Side-chain swaps in a minibinder against a Pyrococcus furiosus electron transfer subunit

The binder covered a surface of strands and loops on the electron transfer subunit of probable dihydroorotate dehydrogenase B (NAD(+)) from Pyrococcus furiosus. The strands presented two tryptophans among charged residues, while the loops and N-terminus added mostly nonpolar side chains.

Target sequence: MLRRVSIEETWEVAKNIKAFRLSEKLEFTPGQFIMLWLPGVEEKPLSLADKNLIMVKKVGRFTNELFKLKEGDYVWIRGPYGHGFSGKGKSVALIAGGIGIPPIYALAKYGNFKRSILIYGARTKEEIALPKDIESYVDEVIITTDDGSYGIKGFPTDVLMERRSEFDYVYACGPEIMLAKILEIMEFENVEVSAERYMKCGIGVCGSCALGPYLVCRDGPVFSGKQLINTEFGKYSRTPDGRIKPL

Starting design, a 67-residue helical minibinder: DRFAELKRRIERARTEDEVYDILIRHFGSPEGAAEMVRVMDMIEAEGPEDPDELRRAVVRALDRIAQ

Folding the sequences together gives this model.
């Protein structure tokens, strides 16, 4: 059901990244997304960070318009949609890069792990978009920055390579290059990643979110390494008009 | 009837979500958004319970705002 909700609260989490708390809570599985419609602008998929929480990076027309909204303003939503994280494993790595944090934050909060380590990567200190309460949901937080301005200089994949033997399962969301490397490290076993493709309908009818034999909105966005091993994932994607684009 | 083609697309939709997708695509302009909100208000007032009821509610709403 498409419905109108209000923005109860909005705040800056990091440079060009805002959180929006919506007036309605949704029942969801971590990894699921909503379609958020801005009348007169566009409709876009947004991963749920919590039952009524989204996080948005300012990157284009839709997000520029969304950033103008204030507490009390309305948006229209439908969903949740998609196939979420399985929640397998007892000692897990939760890996997020950049704006990939929402589904990983949700999994940290609602997952039932014996032990969990969050590995979060950003380009710079200013772009670290971790919710402040993340430390209450995981046993350890490791932050990498590409430029070394905070935490460990490097990538989340460097940390994963070093500490791989500690984890029986790995969950990740972020840049596809990072996800491809994580899949390689895990040899496509005991790993789930959240994939991104261009999405129009969000419900599996238009075909624009194709990934191998799958539609990301219907069959994903979360996929196991086994589902992705013989696909183009990590090698190329498609533009909205169907052209192949290297990563 | 300015909504004739839209109504044909709505009538071919199989699910409620397909109906909403068709409407959002059609009313994507700033001018169209106000009409879409009016359609949604009318649909909500009718309270359709299945895709057939929804399709009929949408057609009725479109006919009313076309007048």

All structures were predicted, and each outcome came from a computed assessment of the interface rather than a measurement.

At the start, binder helix 2 lay against target M1, L2, W37, E43, R78, Y81 and the loop from K200 to V205. Helix 3 covered target L2, W37, P39, G40 and W76. Each round began from the best design so far, and swaps were carried forward only where stated.

Round 1. The swap I24D lowered predicted affinity. In helix 2, I24 had rested against target L2, W37 and E43; with aspartate there, the binder could not be placed reliably. A negative charge was probably ill suited to two hydrophobic neighbors and an acidic one.

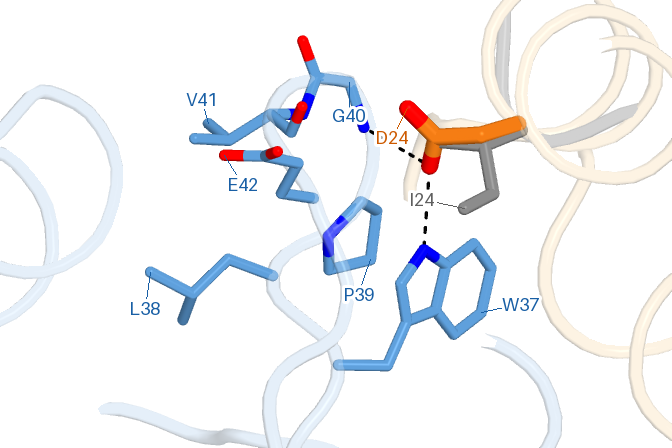
I24D near target W37, P39 and G40, with the old binder laid onto the new pose; close-ups show old side chains in gray, new ones in orange and target residues in blue. In every panel, a dashed line is a polar contact in that particular model; the description keeps to bonds found in a majority of the models.

Round 2. With M40I introduced, modelled affinity fell. M40, in helix 3, had contacted target L2 and W76, and the variant's placement was uncertain. The shorter, β-branched isoleucine may have lacked the reach for this patch.

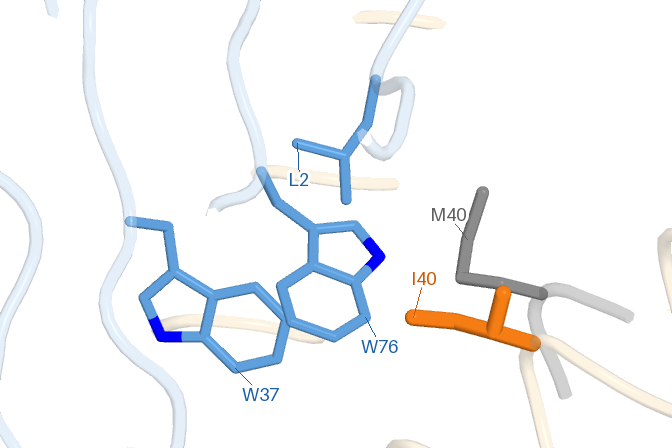
M40I with target L2, W37 and W76.

Round 3. For the binder carrying D21S and M40F, predicted association was slightly favored over the best design so far, and both swaps were kept. In helix 2, D21 had formed a salt bridge with target R78 but sat near the like-charged E43; serine only grazed target R78, C201 and I203. F40 retained target L2 and W76 and added R4. Either reduced repulsion or the broader aromatic surface could have helped.

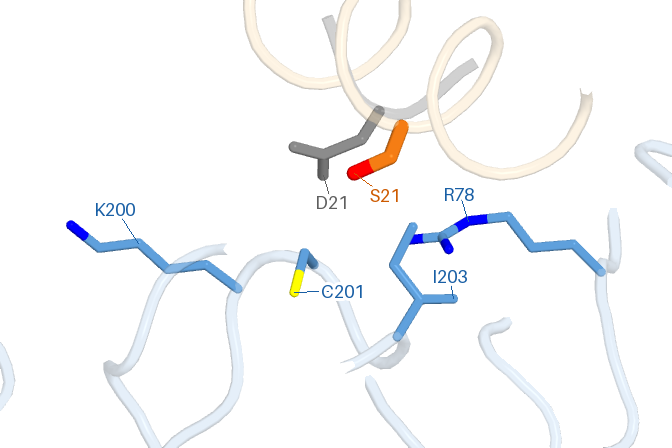
D21S with target R78, K200, C201 and I203.

Round 4. Together, Y20D, S21D and M42Q left predicted affinity about unchanged. In helix 2, D20 kept the tyrosine's contacts with target M1 and L2 and added a hydrogen bond to the L2 backbone. D21 met target C201 without regaining its salt bridge, and position 42 in helix 3 made no lasting contact. Opposing effects may have cancelled.

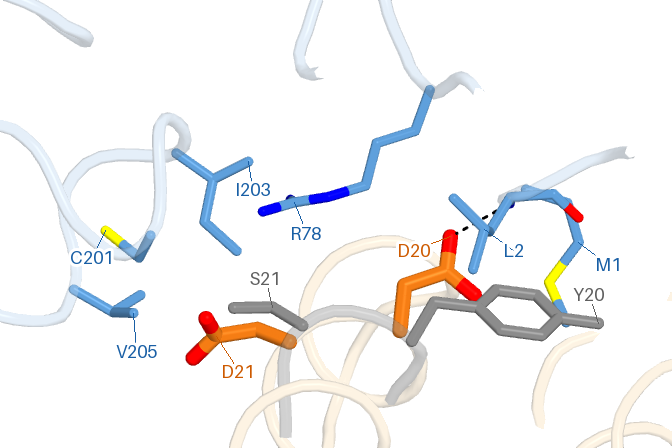
Y20D and S21D with target M1, L2, R78 and C201.

Round 5. With S21D and A33V introduced, computed affinity fell sharply. A33, in helix 3, had sat against target P39, and the variant had no dependable binding position. Valine may have crowded the proline, although the restored charge at binder position 21 could also have contributed.

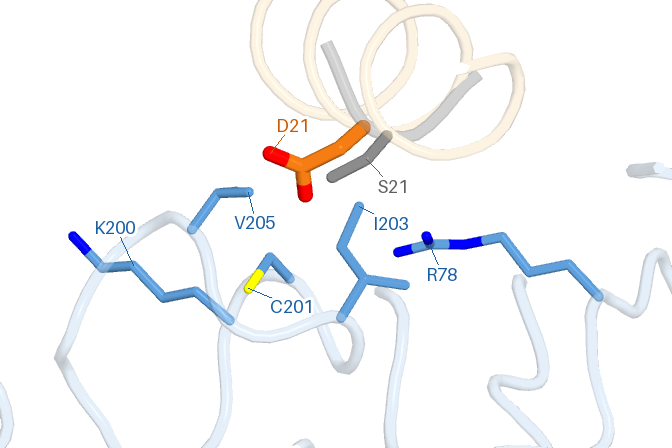
S21D with target R78, K200, C201 and I203.

Round 6. For the binder carrying E16I, E18L and P30N, predicted association was strongly disfavored. In helix 2, E16 had brushed target M1 and E18 had contacted target I203; P30, in helix 3, had skimmed target G40. The new placement was uncertain, and these modest contacts did not explain so large a loss.

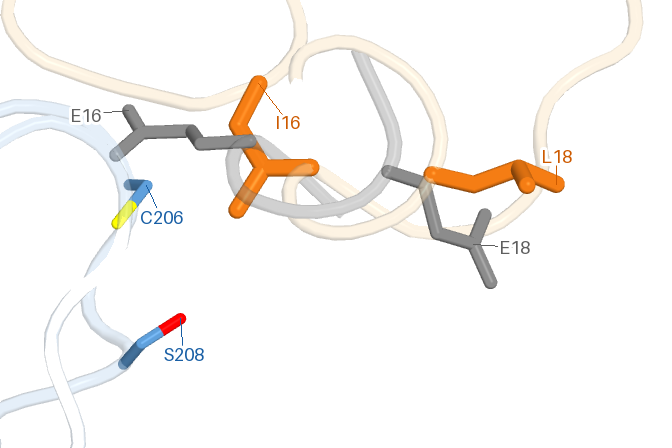
E16I and E18L near target C206 and S208, with the old binder laid onto the new pose.

Round 7. The combination of F27S, L54R and I65L raised predicted affinity, and all three were kept. S27, in a loop, lightly touched target W37, whereas F27 had made no steady contact; neither helix 4 position, 54 or 65, engaged the target before or after. Target W37 gained binder V37 and F40 as partners and lost M36, while F40 left target R4. Helix 3 may have settled better over the tryptophan, but no single swap could be credited.

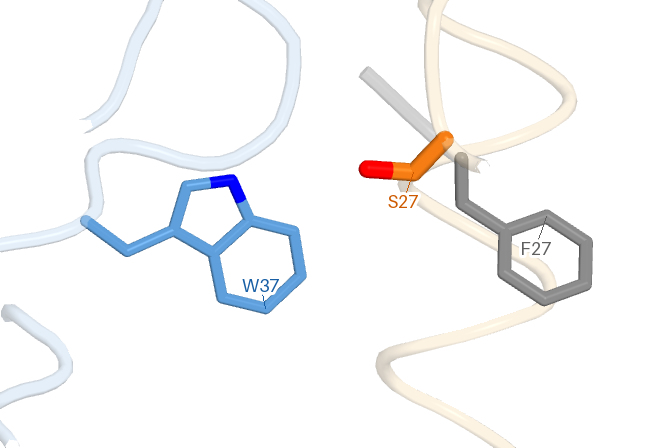
F27S with target W37.

Round 8. With D17W and S27D introduced, modelled affinity dropped steeply. In helix 2, D17 had hydrogen-bonded to target Y81; tryptophan instead lay along target K200, C201, I203, V205 and C206. D27 lost the light touch on target W37. The binder shifted, taking Y20 off target M1 and L2 and I24 off L2, which suggested that the new contacts could not replace the old ones.

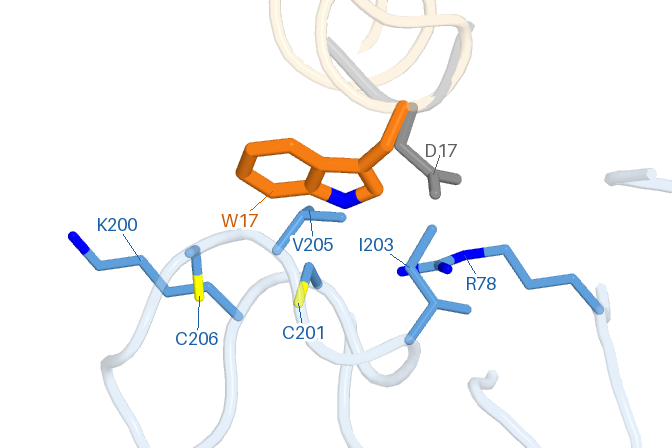
D17W near target K200, C201, I203, V205 and C206, with the old binder laid onto the new pose.

Round 9. For the binder carrying Y20E, F40L and R56A, computed association was disfavored. E20 gained a hydrogen bond to the target L2 backbone, L40 still met target L2, W37 and W76, and position 56 in helix 4 stayed off the interface. The contacts showed no clear cause, though leucine offers the tryptophans less surface than phenylalanine does.

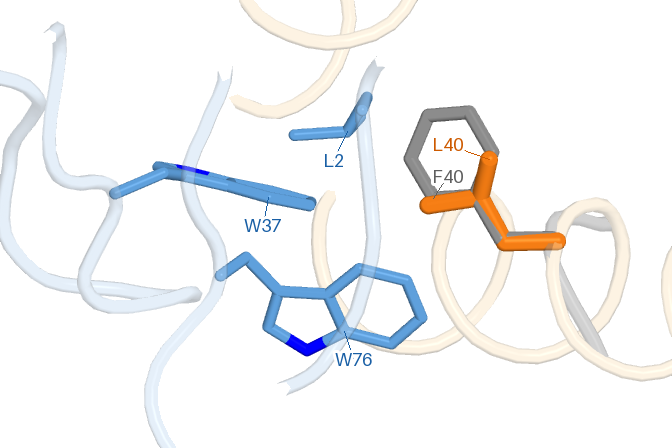
F40L with target L2, W37 and W76.

Round 10. The swap D41I greatly lowered predicted affinity. D41, in helix 3, had been in only marginal contact with target R4 and W76, yet without it the binder's position became uncertain. Attraction to the arginine may have mattered more than that light contact implied.

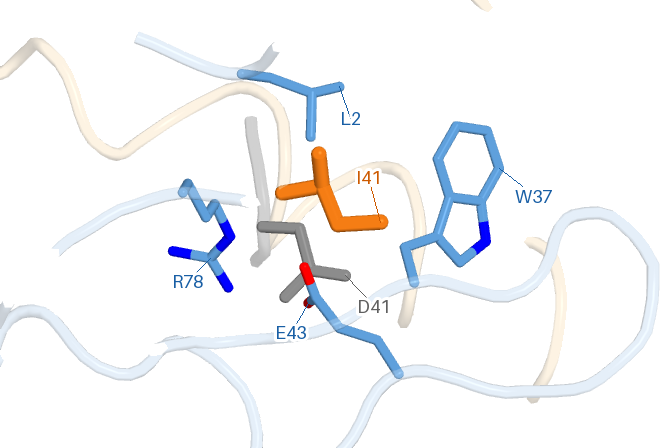
D41I near target L2, W37, E43 and R78, with the old binder laid onto the new pose.

Round 11. With I24Q and F40V introduced, expected affinity fell sharply. Both original side chains had lain against target L2 and W37, and no reliable complex emerged without them. Added polarity at one position and lost bulk at the other probably weakened the same hydrophobic cluster.

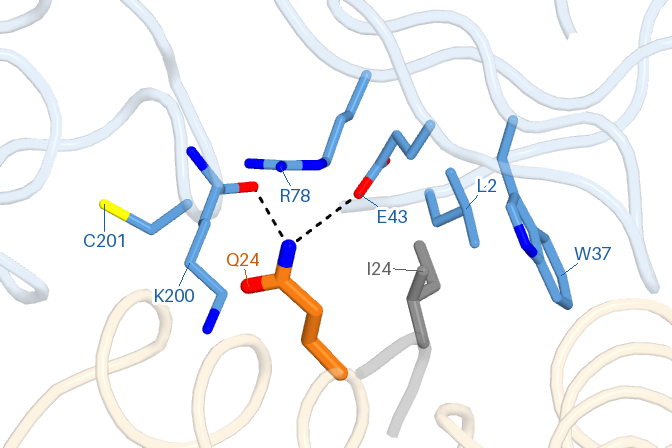
I24Q with target L2, W37, E43 and R78.

Round 12. For the binder carrying Y20D alone, predicted association was favored over the best design so far, and the swap was kept. Aspartate gave up the tyrosine's contact with target M1, which binder E16 took up, and hydrogen-bonded to the target L2 backbone. A short carboxylate appeared to suit this stretch of main chain. In round 4, the accompanying swaps or the earlier background may have hidden the benefit.

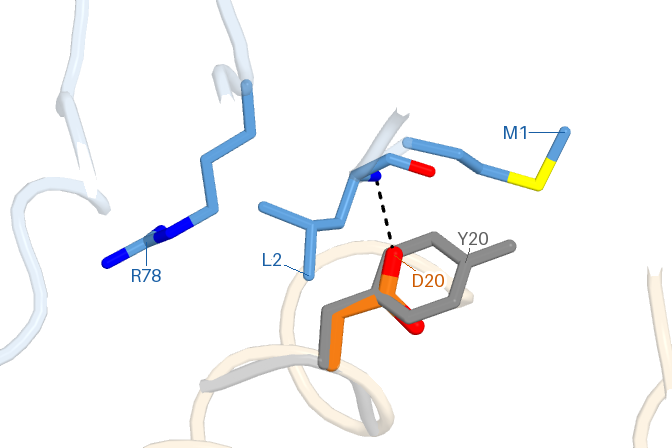
Y20D with target M1, L2 and R78.

Round 13. Together, E18M, D20F and A33D lowered modelled affinity. M18 made fuller contact with target I203 and V205, and D33 added contact with target W37 and a hydrogen bond to the target G40 backbone. F20 touched target M1 and L2 but lost the backbone hydrogen bond, which may have outweighed those additions.

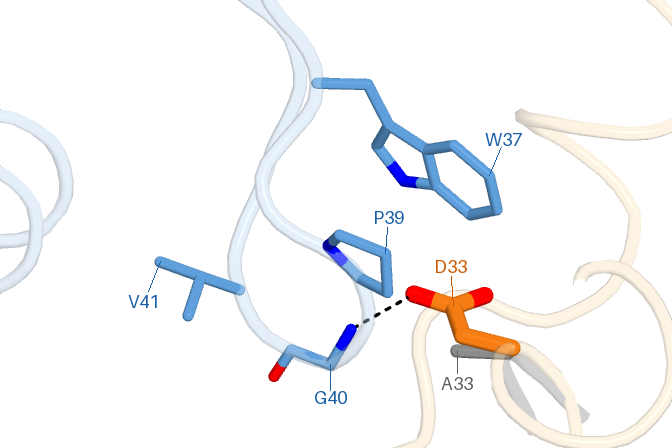
A33D with target W37, P39, G40 and V41.

Round 14. With E16V and E18W introduced, predicted affinity held roughly steady. V16 met target M1 as the glutamate had, and W18 leaned on target I203 and V205, which E18 had scarcely reached. Extra nonpolar contact there brought no evident net benefit.

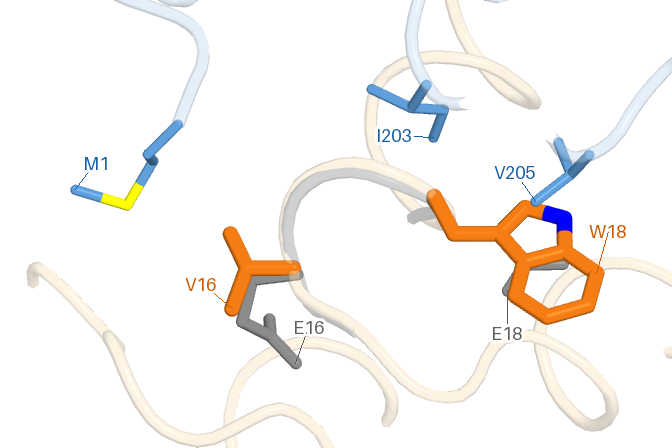
E18W and E16V with target M1, I203 and V205.

Round 15. For the binder carrying A33W and F40D, computed association was strongly disfavored, and its placement was unresolved. Tryptophan was probably too large for the alanine's place beside target P39, while aspartate put a charge where F40 had covered target L2, W37 and W76. Their effects could not be separated.

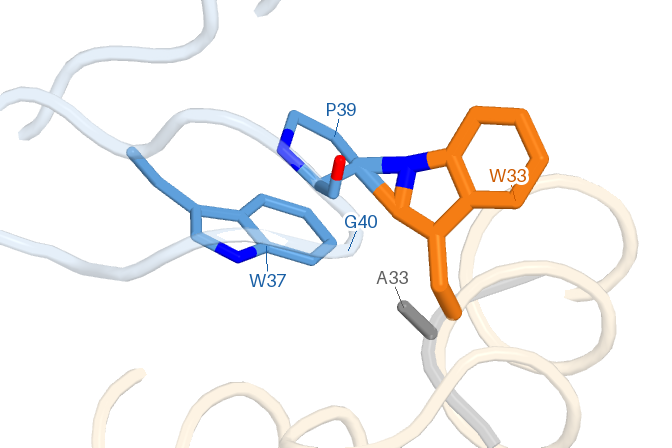
A33W with target W37, P39 and G40.

Round 16. The pair D17M and A33T greatly lowered predicted affinity, leaving no trustworthy binding arrangement. Methionine could not reproduce the hydrogen bonds from D17 to target Y81 and the target M1 backbone. Threonine, β-branched like the valine of round 5, may also have fitted poorly against target P39.

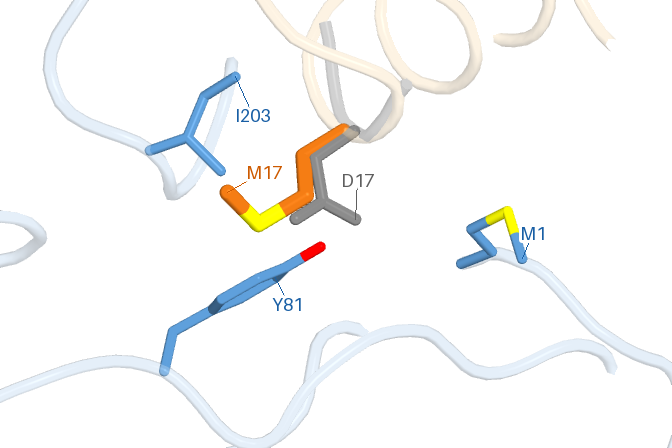
D17M with target M1, Y81 and I203.

Round 17. With E11R, F40L and R54L introduced, modelled affinity fell steeply. Position 11 in helix 1 remained off the interface, and L40 kept the phenylalanine's partners. R54 had by now come to touch target M1, as did L54. Binder E16 lost target M1 while D20 gained it, and binder V37 lost target W76, but these small changes did not account for the size of the drop.

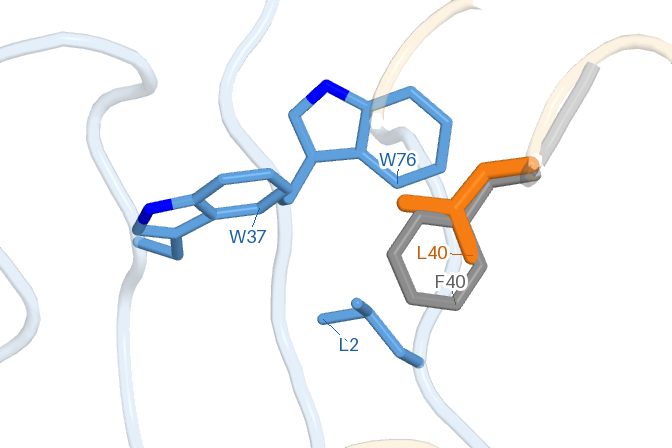
F40L with target L2, W37 and W76.

The best design overall came from round 12 and carried Y20D, D21S, F27S, M40F, L54R and I65L. Its predicted binding was far better than that of the starting design, and its interface was modelled with moderate confidence.

Final sequence: DRFAELKRRIERARTEDEVDSILIRHSGSPEGAAEMVRVFDMIEAEGPEDPDERRRAVVRALDRLAQ

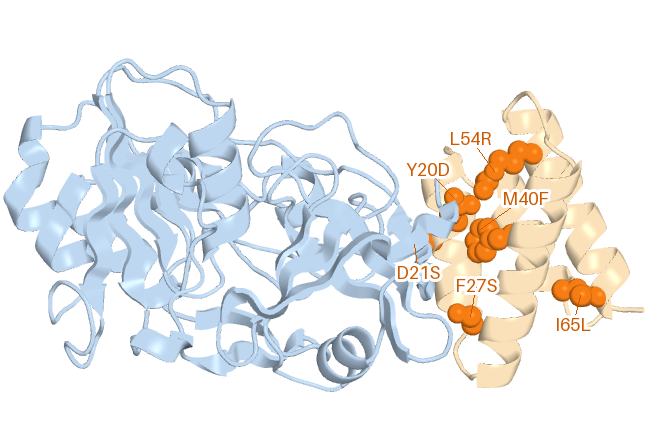
The whole final complex, with the target in pale blue, the binder in pale orange and side chains that differ from the start as orange spheres.

Overall, the predictions favored a hydrophobic center, with binder I24, V37 and an aromatic F40 covering the patch formed by target L2, W37 and W76. Around it they favored aspartates with specific partners: D17 for target Y81 and the M1 backbone, D20 for the target L2 backbone, and D41 for a salt bridge with target R4. A small A33 beside target P39 was also preferred, as were S21, S27, R54 and L65, though only on the evidence of combined swaps. The predictions argued against polar side chains at binder position 24, smaller aliphatic or charged ones at 40, and hydrophobic replacements for the aspartates at 17, 20 and 41, and they showed no advantage in adding nonpolar bulk toward target I203 and V205.